# Fitting a nanobody to a LysM protein

The surface this nanobody covers is an acidic patch, formed by a strand, a helix and nearby loops, with a phenylalanine ring among the charges. It belongs to a LysM peptidoglycan-binding domain-containing protein from Tissierellia bacterium.

Target sequence, possibly one domain of the protein: MKKKRYRITNKIRFYTFLTLTLIIGGIFTSTLLSTARAYSDPVDIPYEEVIVAEGDTLWYIAVEFTPQSYDVREMIYNIRQLNHLETVSIYPGDKIKVPIIDGKK

Starting nanobody: QVQLVESGGGLVQAEGSLRLSCLVSGDITRVYAMGWYRQAPGKQREFVARIRRNGNEQYADSVRGRFTISKDNSKKTLYLQMGSLQPEDTAVYYCRLGSPNFYWGQGTQVTVSS

Modelled complex:
Amino acid sequence: MKKKRYRITNKIRFYTFLTLTLIIGGIFTSTLLSTARAYSDPVDIPYEEVIVAEGDTLWYIAVEFTPQSYDVREMIYNIRQLNHLETVSIYPGDKIKVPIIDGKK
Amino acid sequence: QVQLVESGGGLVQAEGSLRLSCLVSGDITRVYAMGWYRQAPGKQREFVARIRRNGNEQYADSVRGRFTISKDNSKKTLYLQMGSLQPEDTAVYYCRLGSPNFYWGQGTQVTVSS
Repeated sequence: MKKKRYRITNKIRFYTFLTLTLIIGGIFTSTLLSTARAYSDPVDIPYEEVIVAEGDTLWYIAVEFTPQSYDVREMIYNIRQLNHLETVSIYPGDKIKVPIIDGKK
Repeated sequence: QVQLVESGGGLVQAEGSLRLSCLVSGDITRVYAMGWYRQAPGKQREFVARIRRNGNEQYADSVRGRFTISKDNSKKTLYLQMGSLQPEDTAVYYCRLGSPNFYWGQGTQVTVSS
């Protein structure tokens, strides 16, 4: 004898729960993808490429591109992260990415 | 407070020349890098040329040899001399400083007809 599990006499409750779960999951997935894309895709972070000249230091470059309201040390940190610089050594001819800090909207 | 006023745009025939000017309010031209950017309709704004505080000049590959950037600190003016212009150079050209709270002004339209 094949017994049906329990009779879902409340199909509306079951479908409502399932629908809400899919909607919540969809919203969460979409938000997560948007966030992950922003962190994993640097094209959303505006930057300029600067060619290192003779006598440049990371400090002089950072000062030239850092808004007054922004900490130059933070800019140096951001430059190092964007360019994967484990040290502060840069050499003439290097191309470095400098974040554009355009102030707040 | 810093203001940038671009001028010198217009309509020009292919292979023609134009000179863009950017008047900078305040005496900050010796402190920051200065540059030109452009934006064609439906495209992202792109780098054109930069002059560093130490005088070093940098150009996008698409304009190297045709455009020359210069500045006059006494007039607080940045220039872009554009030569051998092609229809692909058609865009709104923007002046920029590497200064805080810098924003893109209205720009100056450059149109190159074939």

Numbering runs sequentially along each chain, without an antibody scheme. Every structure and binding effect here is a computer prediction, not a measurement.

At the start, the binder's CDR2 loop supplies the salt bridges: Arg50 pairs with target Glu48, and Arg52 with target Asp56 and Glu64. Each step alters the incumbent, the best design so far, and is judged against it.

## Step 1

Q: What comes of changing arginine 96 to leucine in CDR3?

A: It is predicted to be very harmful. Arg96 only grazes target Glu48, Ile100 and Asp102, yet the leucine variant has no reliable binding pose. A positive charge near two acids may matter more than such light contact suggests.

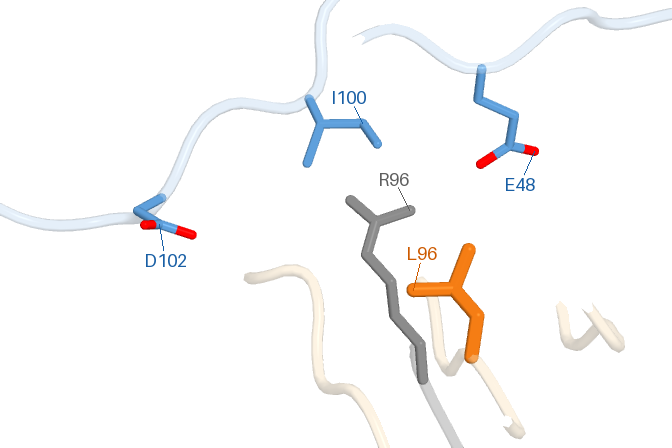
Arginine 96 to leucine near target Glu48, Ile100 and Asp102, with the old side chain gray, the new one orange and target residues blue. Each close-up shows one of several predicted models, with close polar atoms joined by dashes; the discussion ignores those that don't recur across predictions.

## Step 2

Q: How does serine 99 to tryptophan fare in the same loop?

A: The variant is inferior by the score. Ser99 has no consistent partner, and with tryptophan the binder's placement is uncertain. The large ring may be hard to accommodate, though the contacts do not explain the loss.

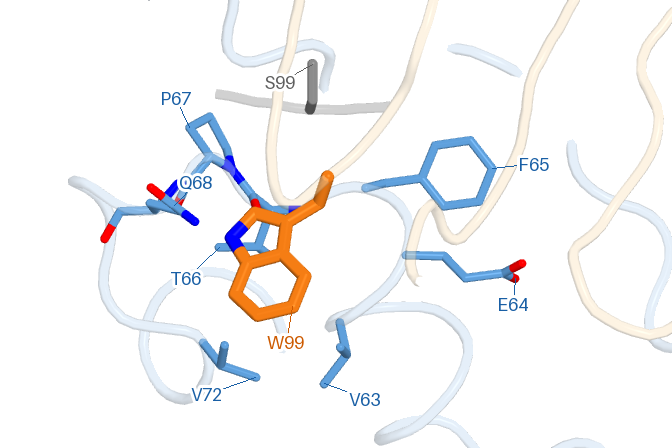
Serine 99 to tryptophan, laid onto the earlier pose near target Phe65, Pro67 and Gln68.

## Step 3

Q: What about arginine 96 to glutamine?

A: This is far inferior by the score. Glutamine can hydrogen bond but offers no charge to target Glu48 and Asp102, and no dependable pose emerges. Polarity alone seems insufficient.

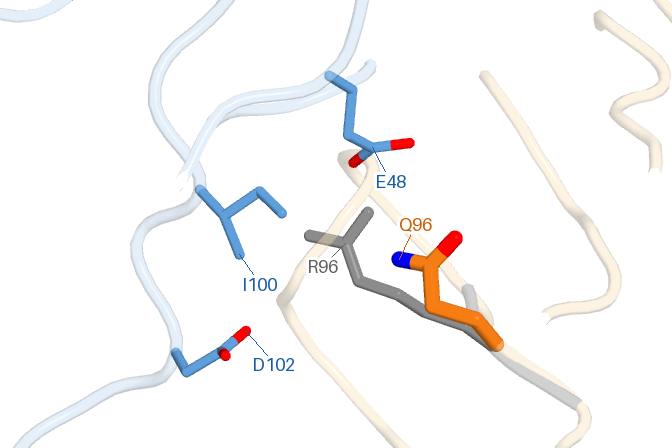
Arginine 96 to glutamine, overlaid on the earlier pose beside target Glu48, Ile100 and Asp102.

## Step 4

Q: What if arginine 52 to methionine, arginine 96 to alanine and glycine 98 to proline come together?

A: The combination is predicted to be very harmful. It removes the charge behind Arg52's salt bridges, shortens position 96 and stiffens CDR3 where Gly98 brushes target Glu64 and Phe65. The pose becomes uncertain, and the blame cannot be divided.

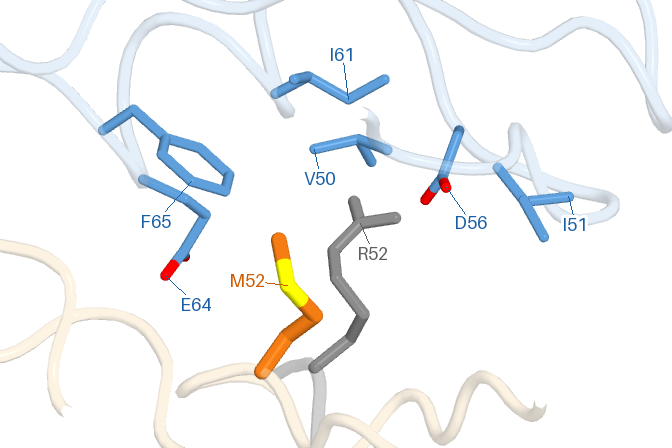
Arginine 52 to methionine near target Asp56, Glu64 and Phe65.

## Step 5

Q: How do tyrosine 32 to arginine, arginine 52 to lysine and glycine 98 to aspartate perform?

A: By the score, they are far inferior. CDR1 loses the ring that rests against target Glu64, lysine keeps position 52 positive with less reach, and aspartate brings an acid near that same glutamate. Any of these could explain why the binder cannot be placed reliably.

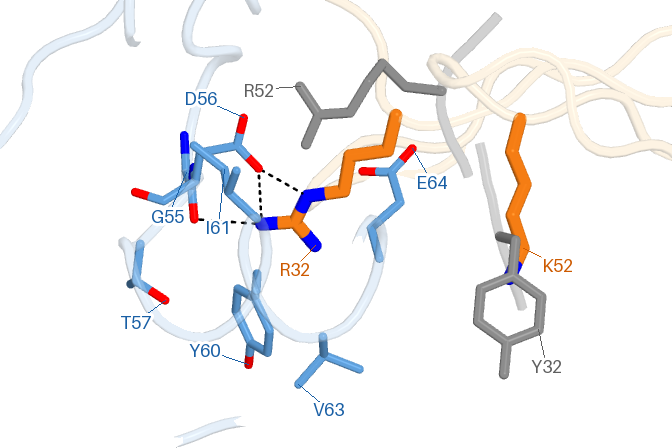
Arginine 52 to lysine and tyrosine 32 to arginine, with target Asp56, Tyr60 and Glu64.

## Step 6

Q: What does arginine 50 to isoleucine do in CDR2?

A: The predicted effect is very harmful. Besides pairing with target Glu48, Arg50 hydrogen bonds to the backbone of target Glu49 and lies against Phe65. Isoleucine's side chain can make neither polar interaction, a likely reason no clear pose is found.

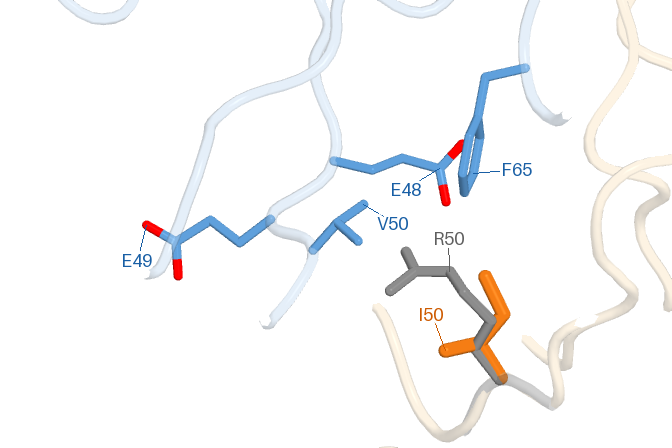
Arginine 50 to isoleucine, laid onto the earlier pose by target Glu48, Glu49 and Phe65.

## Step 7

Q: What follows from arginine 53 to leucine, asparagine 101 to arginine and phenylalanine 102 to tryptophan?

A: The trio is inferior by the score. Arg53 in CDR2 leans on target Glu64 and bonds to it through its own backbone, while the two CDR3 residues lack stable contacts. With the variant's pose in doubt, the cause remains open.

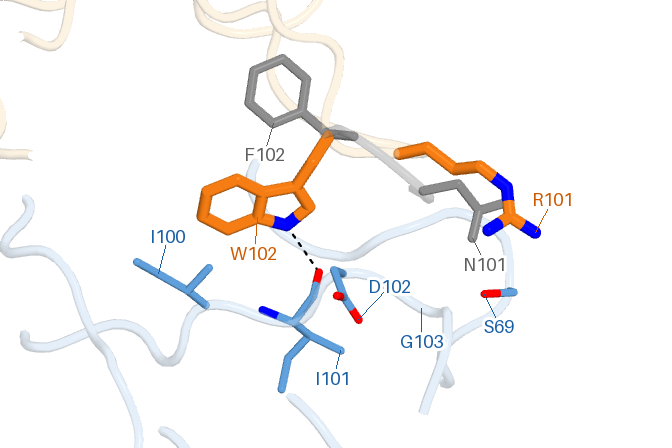
Phenylalanine 102 to tryptophan and asparagine 101 to arginine, near target Ser69, Ile100 and Asp102.

## Step 8

Q: How does arginine 96 to methionine compare?

A: It is far inferior by the score. Methionine is long and flexible like arginine, but yields no trustworthy pose. Length without charge apparently does not suit the space near target Glu48 and Asp102.

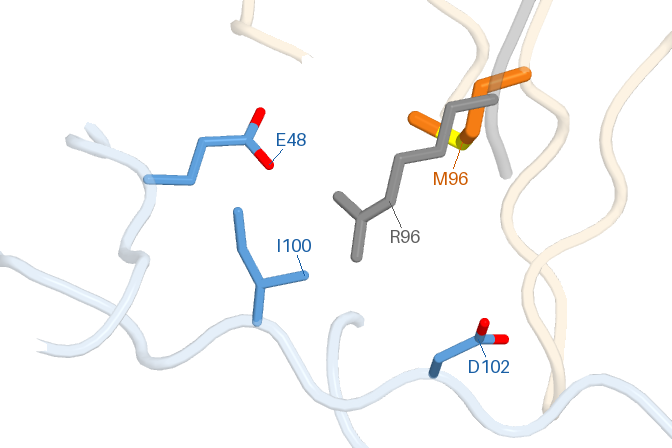
Arginine 96 to methionine beside target Glu48, Ile100 and Asp102.

## Step 9

Q: What is the effect of glutamine 58 to tryptophan in CDR2?

A: The change is predicted to be very harmful. Gln58 sits against Ile51 on the target's strand and hydrogen bonds to its backbone. A bulky indole probably cannot reproduce that fit, and the binder's position becomes unclear.

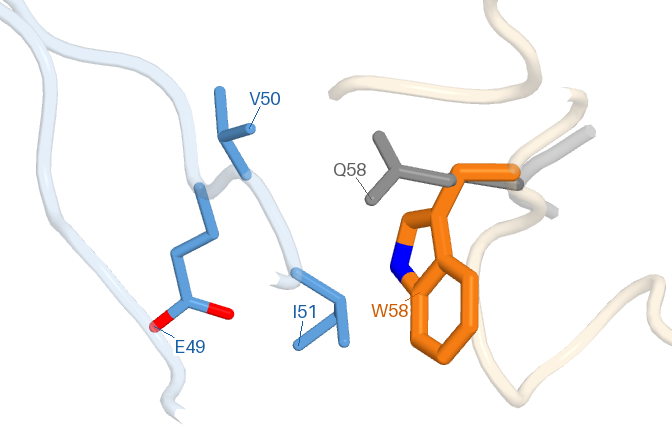
Glutamine 58 to tryptophan, with target Glu49, Val50 and Ile51.

## Step 10

Q: What about arginine 52 to histidine, arginine 96 to lysine and glycine 98 to leucine?

A: Together they are far inferior by the score. Histidine is poorly suited to replace Arg52's salt bridges, and no convincing pose appears. Lysine keeps position 96 positive, but cannot be judged separately in this company.

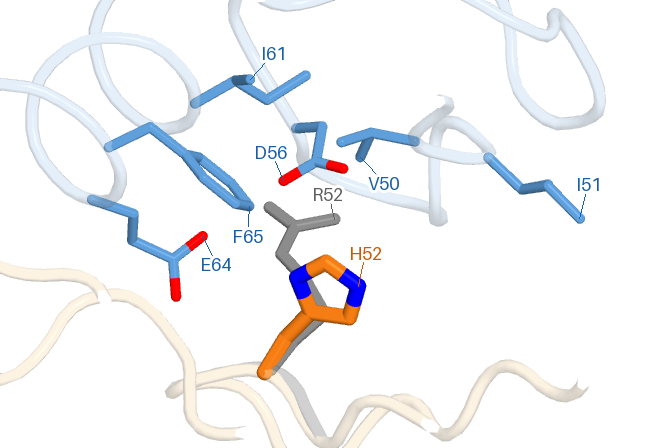
Arginine 52 to histidine, overlaid on the earlier pose near target Asp56, Glu64 and Phe65.

## Step 11

Q: What happens with arginine 96 to histidine?

A: It is predicted to be harmful, so the starting design remains the incumbent. Short and mostly neutral, histidine probably does little for target Glu48 and Asp102, and the pose is unreliable. The contacts do not show why it costs less than leucine, glutamine or methionine.

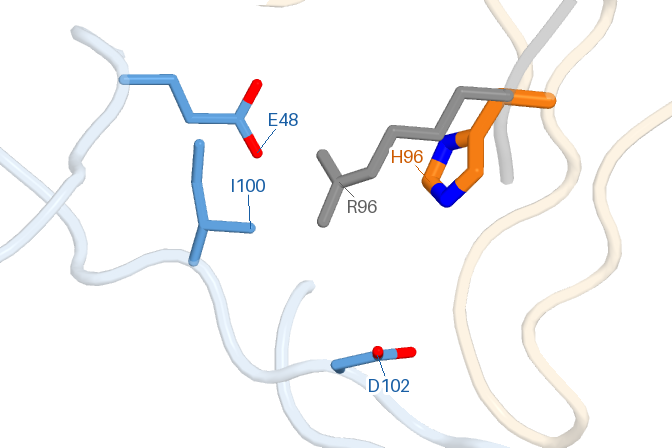
Arginine 96 to histidine near target Glu48, Ile100 and Asp102.

## Step 12

Q: What does alanine 33 to proline do in CDR1?

A: It is predicted to be very helpful, and the variant becomes the incumbent. Ala33 rests on target Phe65, whereas proline meets both Glu64 and Phe65 on the helix. Its ring adds nonpolar surface and restricts the backbone, which may steady the loop.

The pose also shifts, bringing contacts far from the change. Binder Asp61 forms a salt bridge with target Lys95, binder Arg96 hydrogen bonds to the backbone of target Ile101, and binder Asn101 pairs backbones with target Gly103.

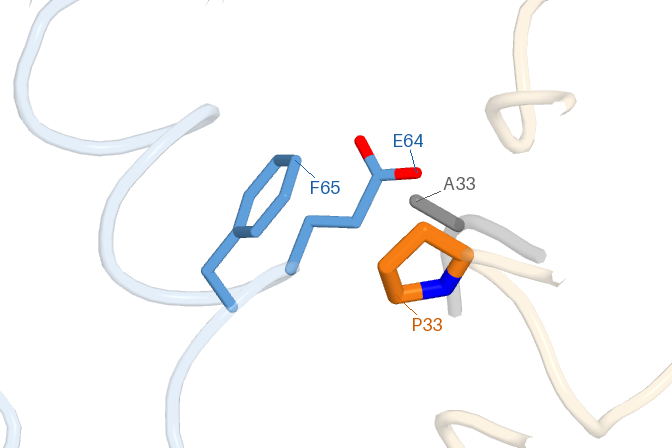
Alanine 33 to proline beside target Glu64 and Phe65.

## Step 13

Q: How does CDR3 respond to glycine 98 to isoleucine, proline 100 to glutamate and asparagine 101 to tyrosine?

A: The result is superior by the score, and all three carry forward. Ile98 nestles against target Phe65 and Pro67, where glycine had no steady contact. Position 100 trades contact with target Gln68 for backbone hydrogen bonds to Ser69. Tyr101 gives up the bond to target Gly103 but lies across Ser69, Gly103 and Lys104.

Elsewhere, binder Ser99 pairs backbones with target Gln68, and Arg50 and Arg52 of the binder gain packing. Binder Arg96 loses its bond to target Ile101, and binder Phe102 leaves target Phe65 and Thr66. No single change can claim the gain.

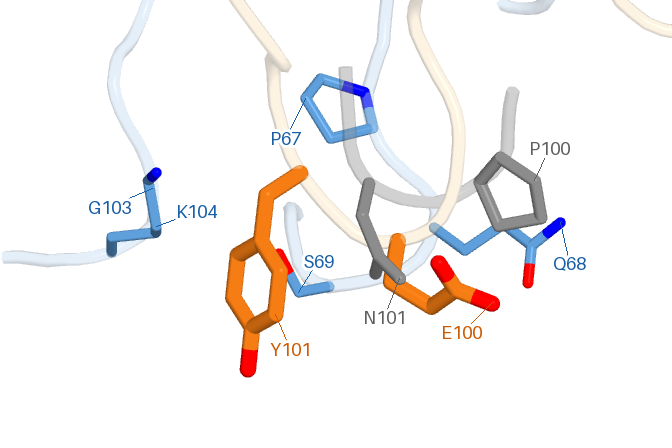
Proline 100 to glutamate and asparagine 101 to tyrosine, with target Gln68, Ser69, Gly103 and Lys104.

## Step 14

Q: What comes of isoleucine 98 to leucine?

A: Leucine is inferior by the score, so isoleucine stays. The new side chain keeps target Pro67 but meets Thr66 in place of Phe65, and binder Ser99 and Glu100 lose their backbone bonds to target Gln68 and Ser69. Isoleucine's branch close to the backbone may help keep the loop aligned.

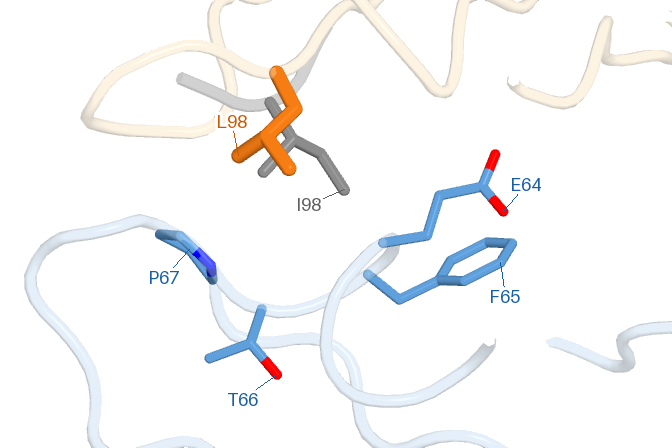
Isoleucine 98 to leucine near target Phe65, Thr66 and Pro67.

## Step 15

Q: How does phenylalanine 102 to serine fare in CDR3?

A: It is predicted to be helpful and joins the incumbent. Phenylalanine touches target Pro67, Ile100 and Ile101, while serine hydrogen bonds to target Asp102 through both backbone and side chain.

Binder Trp104 now also bonds to that aspartate, binder Tyr101 reaches target Lys105, and binder Glu100 pairs backbones with target Gln68. A small polar residue seems to let the target's tail settle along the loop.

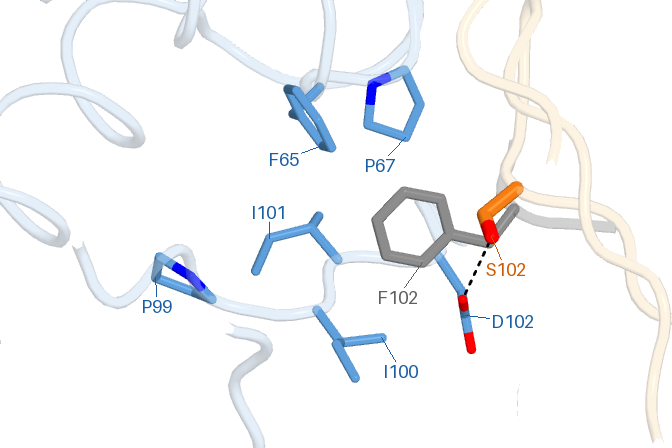
Phenylalanine 102 to serine, with target Pro67, Ile100, Ile101 and Asp102.

## Step 16

Q: What if proline 33 to serine, asparagine 56 to lysine and glutamate 100 to arginine are combined?

A: The set is predicted to be very harmful and is dropped. It removes the proline ring from target Glu64 and Phe65, adds charge where CDR2 skims target Ala53, and reverses a charge beside target Gln68 and Ser69. The pose becomes uncertain. Losing proline is a plausible cause given step 12, but is not isolated here.

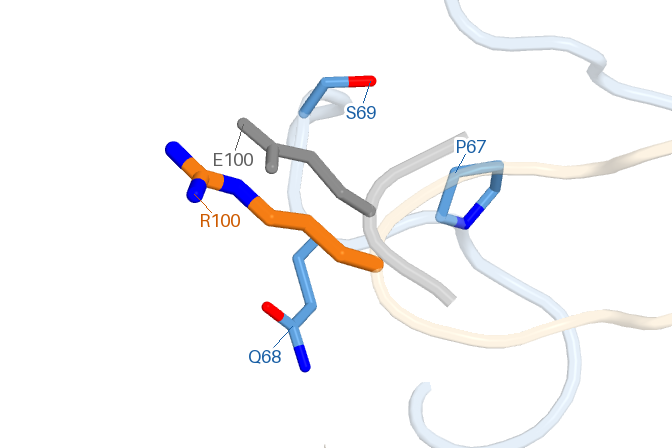
Glutamate 100 to arginine, laid onto the earlier pose by target Pro67, Gln68 and Ser69.

## Step 17

Q: What about serine 102 to glutamate?

A: By the score it is inferior, and serine is kept. Glutamate bonds to the backbone of target Ile101 but forfeits the bonds to target Asp102. Binder Tyr101 loses target Lys104 and Lys105, although binder Arg53 gains contact with target Glu64. Repulsion between the new acid and the aspartate may displace the tail.

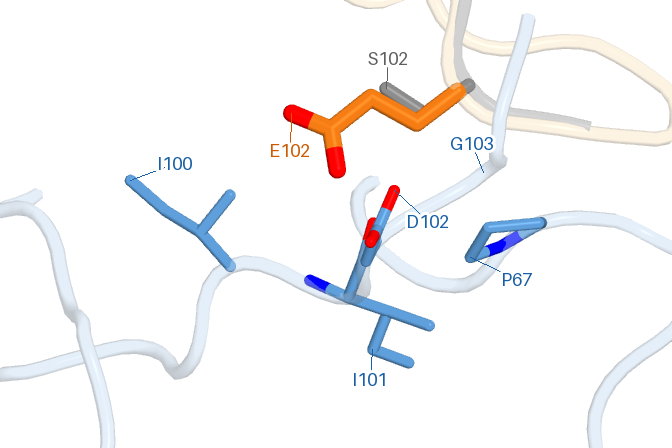
Serine 102 to glutamate near target Ile101, Asp102 and Gly103.

## Step 18

Q: What does arginine 52 to histidine do by itself?

A: It is predicted to be very harmful, so arginine remains. Histidine still lies against target Glu64 and Phe65 and hydrogen bonds to the glutamate, but the salt bridges to target Asp56 and Glu64 vanish. Binder Arg50 also loses touch with target Val50. Since the packing at position 52 survives, charge and reach are probably what count.

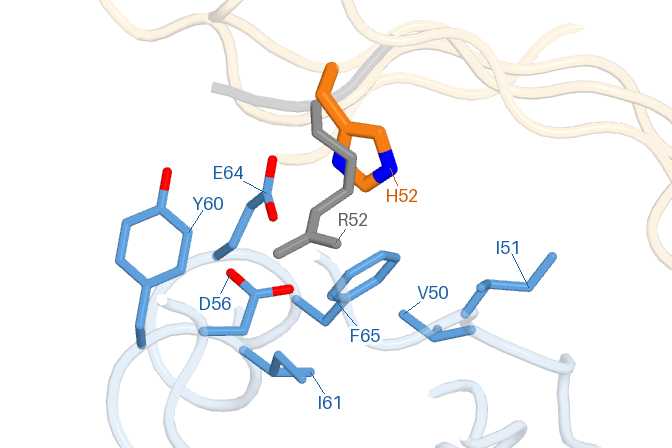
Arginine 52 to histidine beside target Asp56, Glu64 and Phe65.

## Step 19

Q: How do isoleucine 98 to valine, serine 99 to threonine and tyrosine 101 to phenylalanine perform?

A: They are far inferior by the score, and the incumbent stands. Val98 keeps target Pro67 but loses Phe65, Thr99 retains the backbone bond to target Gln68, and Phe101 loses only target Gly103. The departure from Phe65 echoes step 14, but these modest differences do not fully explain so large a drop.

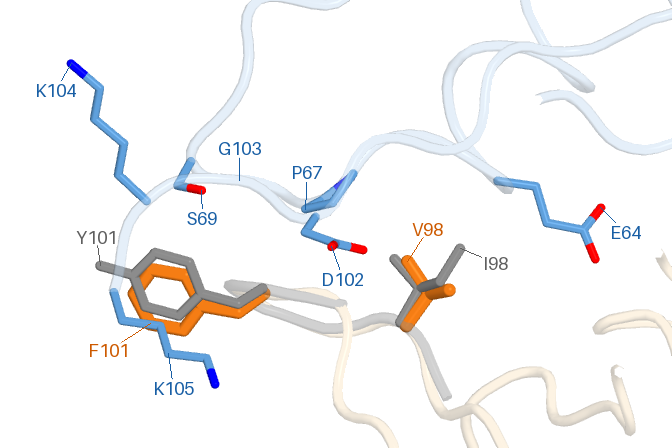
Tyrosine 101 to phenylalanine and isoleucine 98 to valine, with target Pro67, Ser69, Gly103 and Lys104.

## The resulting design

The best design is the one from step 15: QVQLVESGGGLVQAEGSLRLSCLVSGDITRVYPMGWYRQAPGKQREFVARIRRNGNEQYADSVRGRFTISKDNSKKTLYLQMGSLQPEDTAVYYCRLISEYSYWGQGTQVTVSS

It carries alanine 33 to proline, glycine 98 to isoleucine, proline 100 to glutamate, asparagine 101 to tyrosine and phenylalanine 102 to serine. It is far superior to the start by the score, and its interface is predicted with confidence.

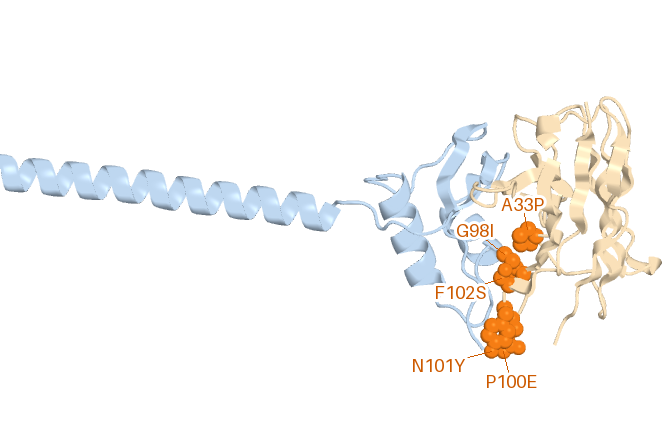
The whole final complex, with the target pale blue, the binder pale orange and side chains that differ from the start as orange spheres.

## What this target wants

The predictions favor arginines facing the target's acids: binder Arg50 and Arg96 both end up paired with target Glu48, and binder Arg52 with target Asp56 and Glu64. Around them, binder Tyr37 bonds to target Glu48, Gln58 to the backbone of target Ile51, and Asp61 to target Lys95.

Against target Phe65, they favor compact nonpolar shapes, with proline at binder position 33 and isoleucine at 98. Further along CDR3, positions 99 and 100 work through backbone bonds, Tyr101 lies along the target's tail, and a small hydroxyl side chain at 102 suits target Asp102.

They disfavor neutral replacements for those three arginines, tryptophan at binder positions 58 or 99, glutamate at 102, and even conservative changes that take position 98 off target Phe65.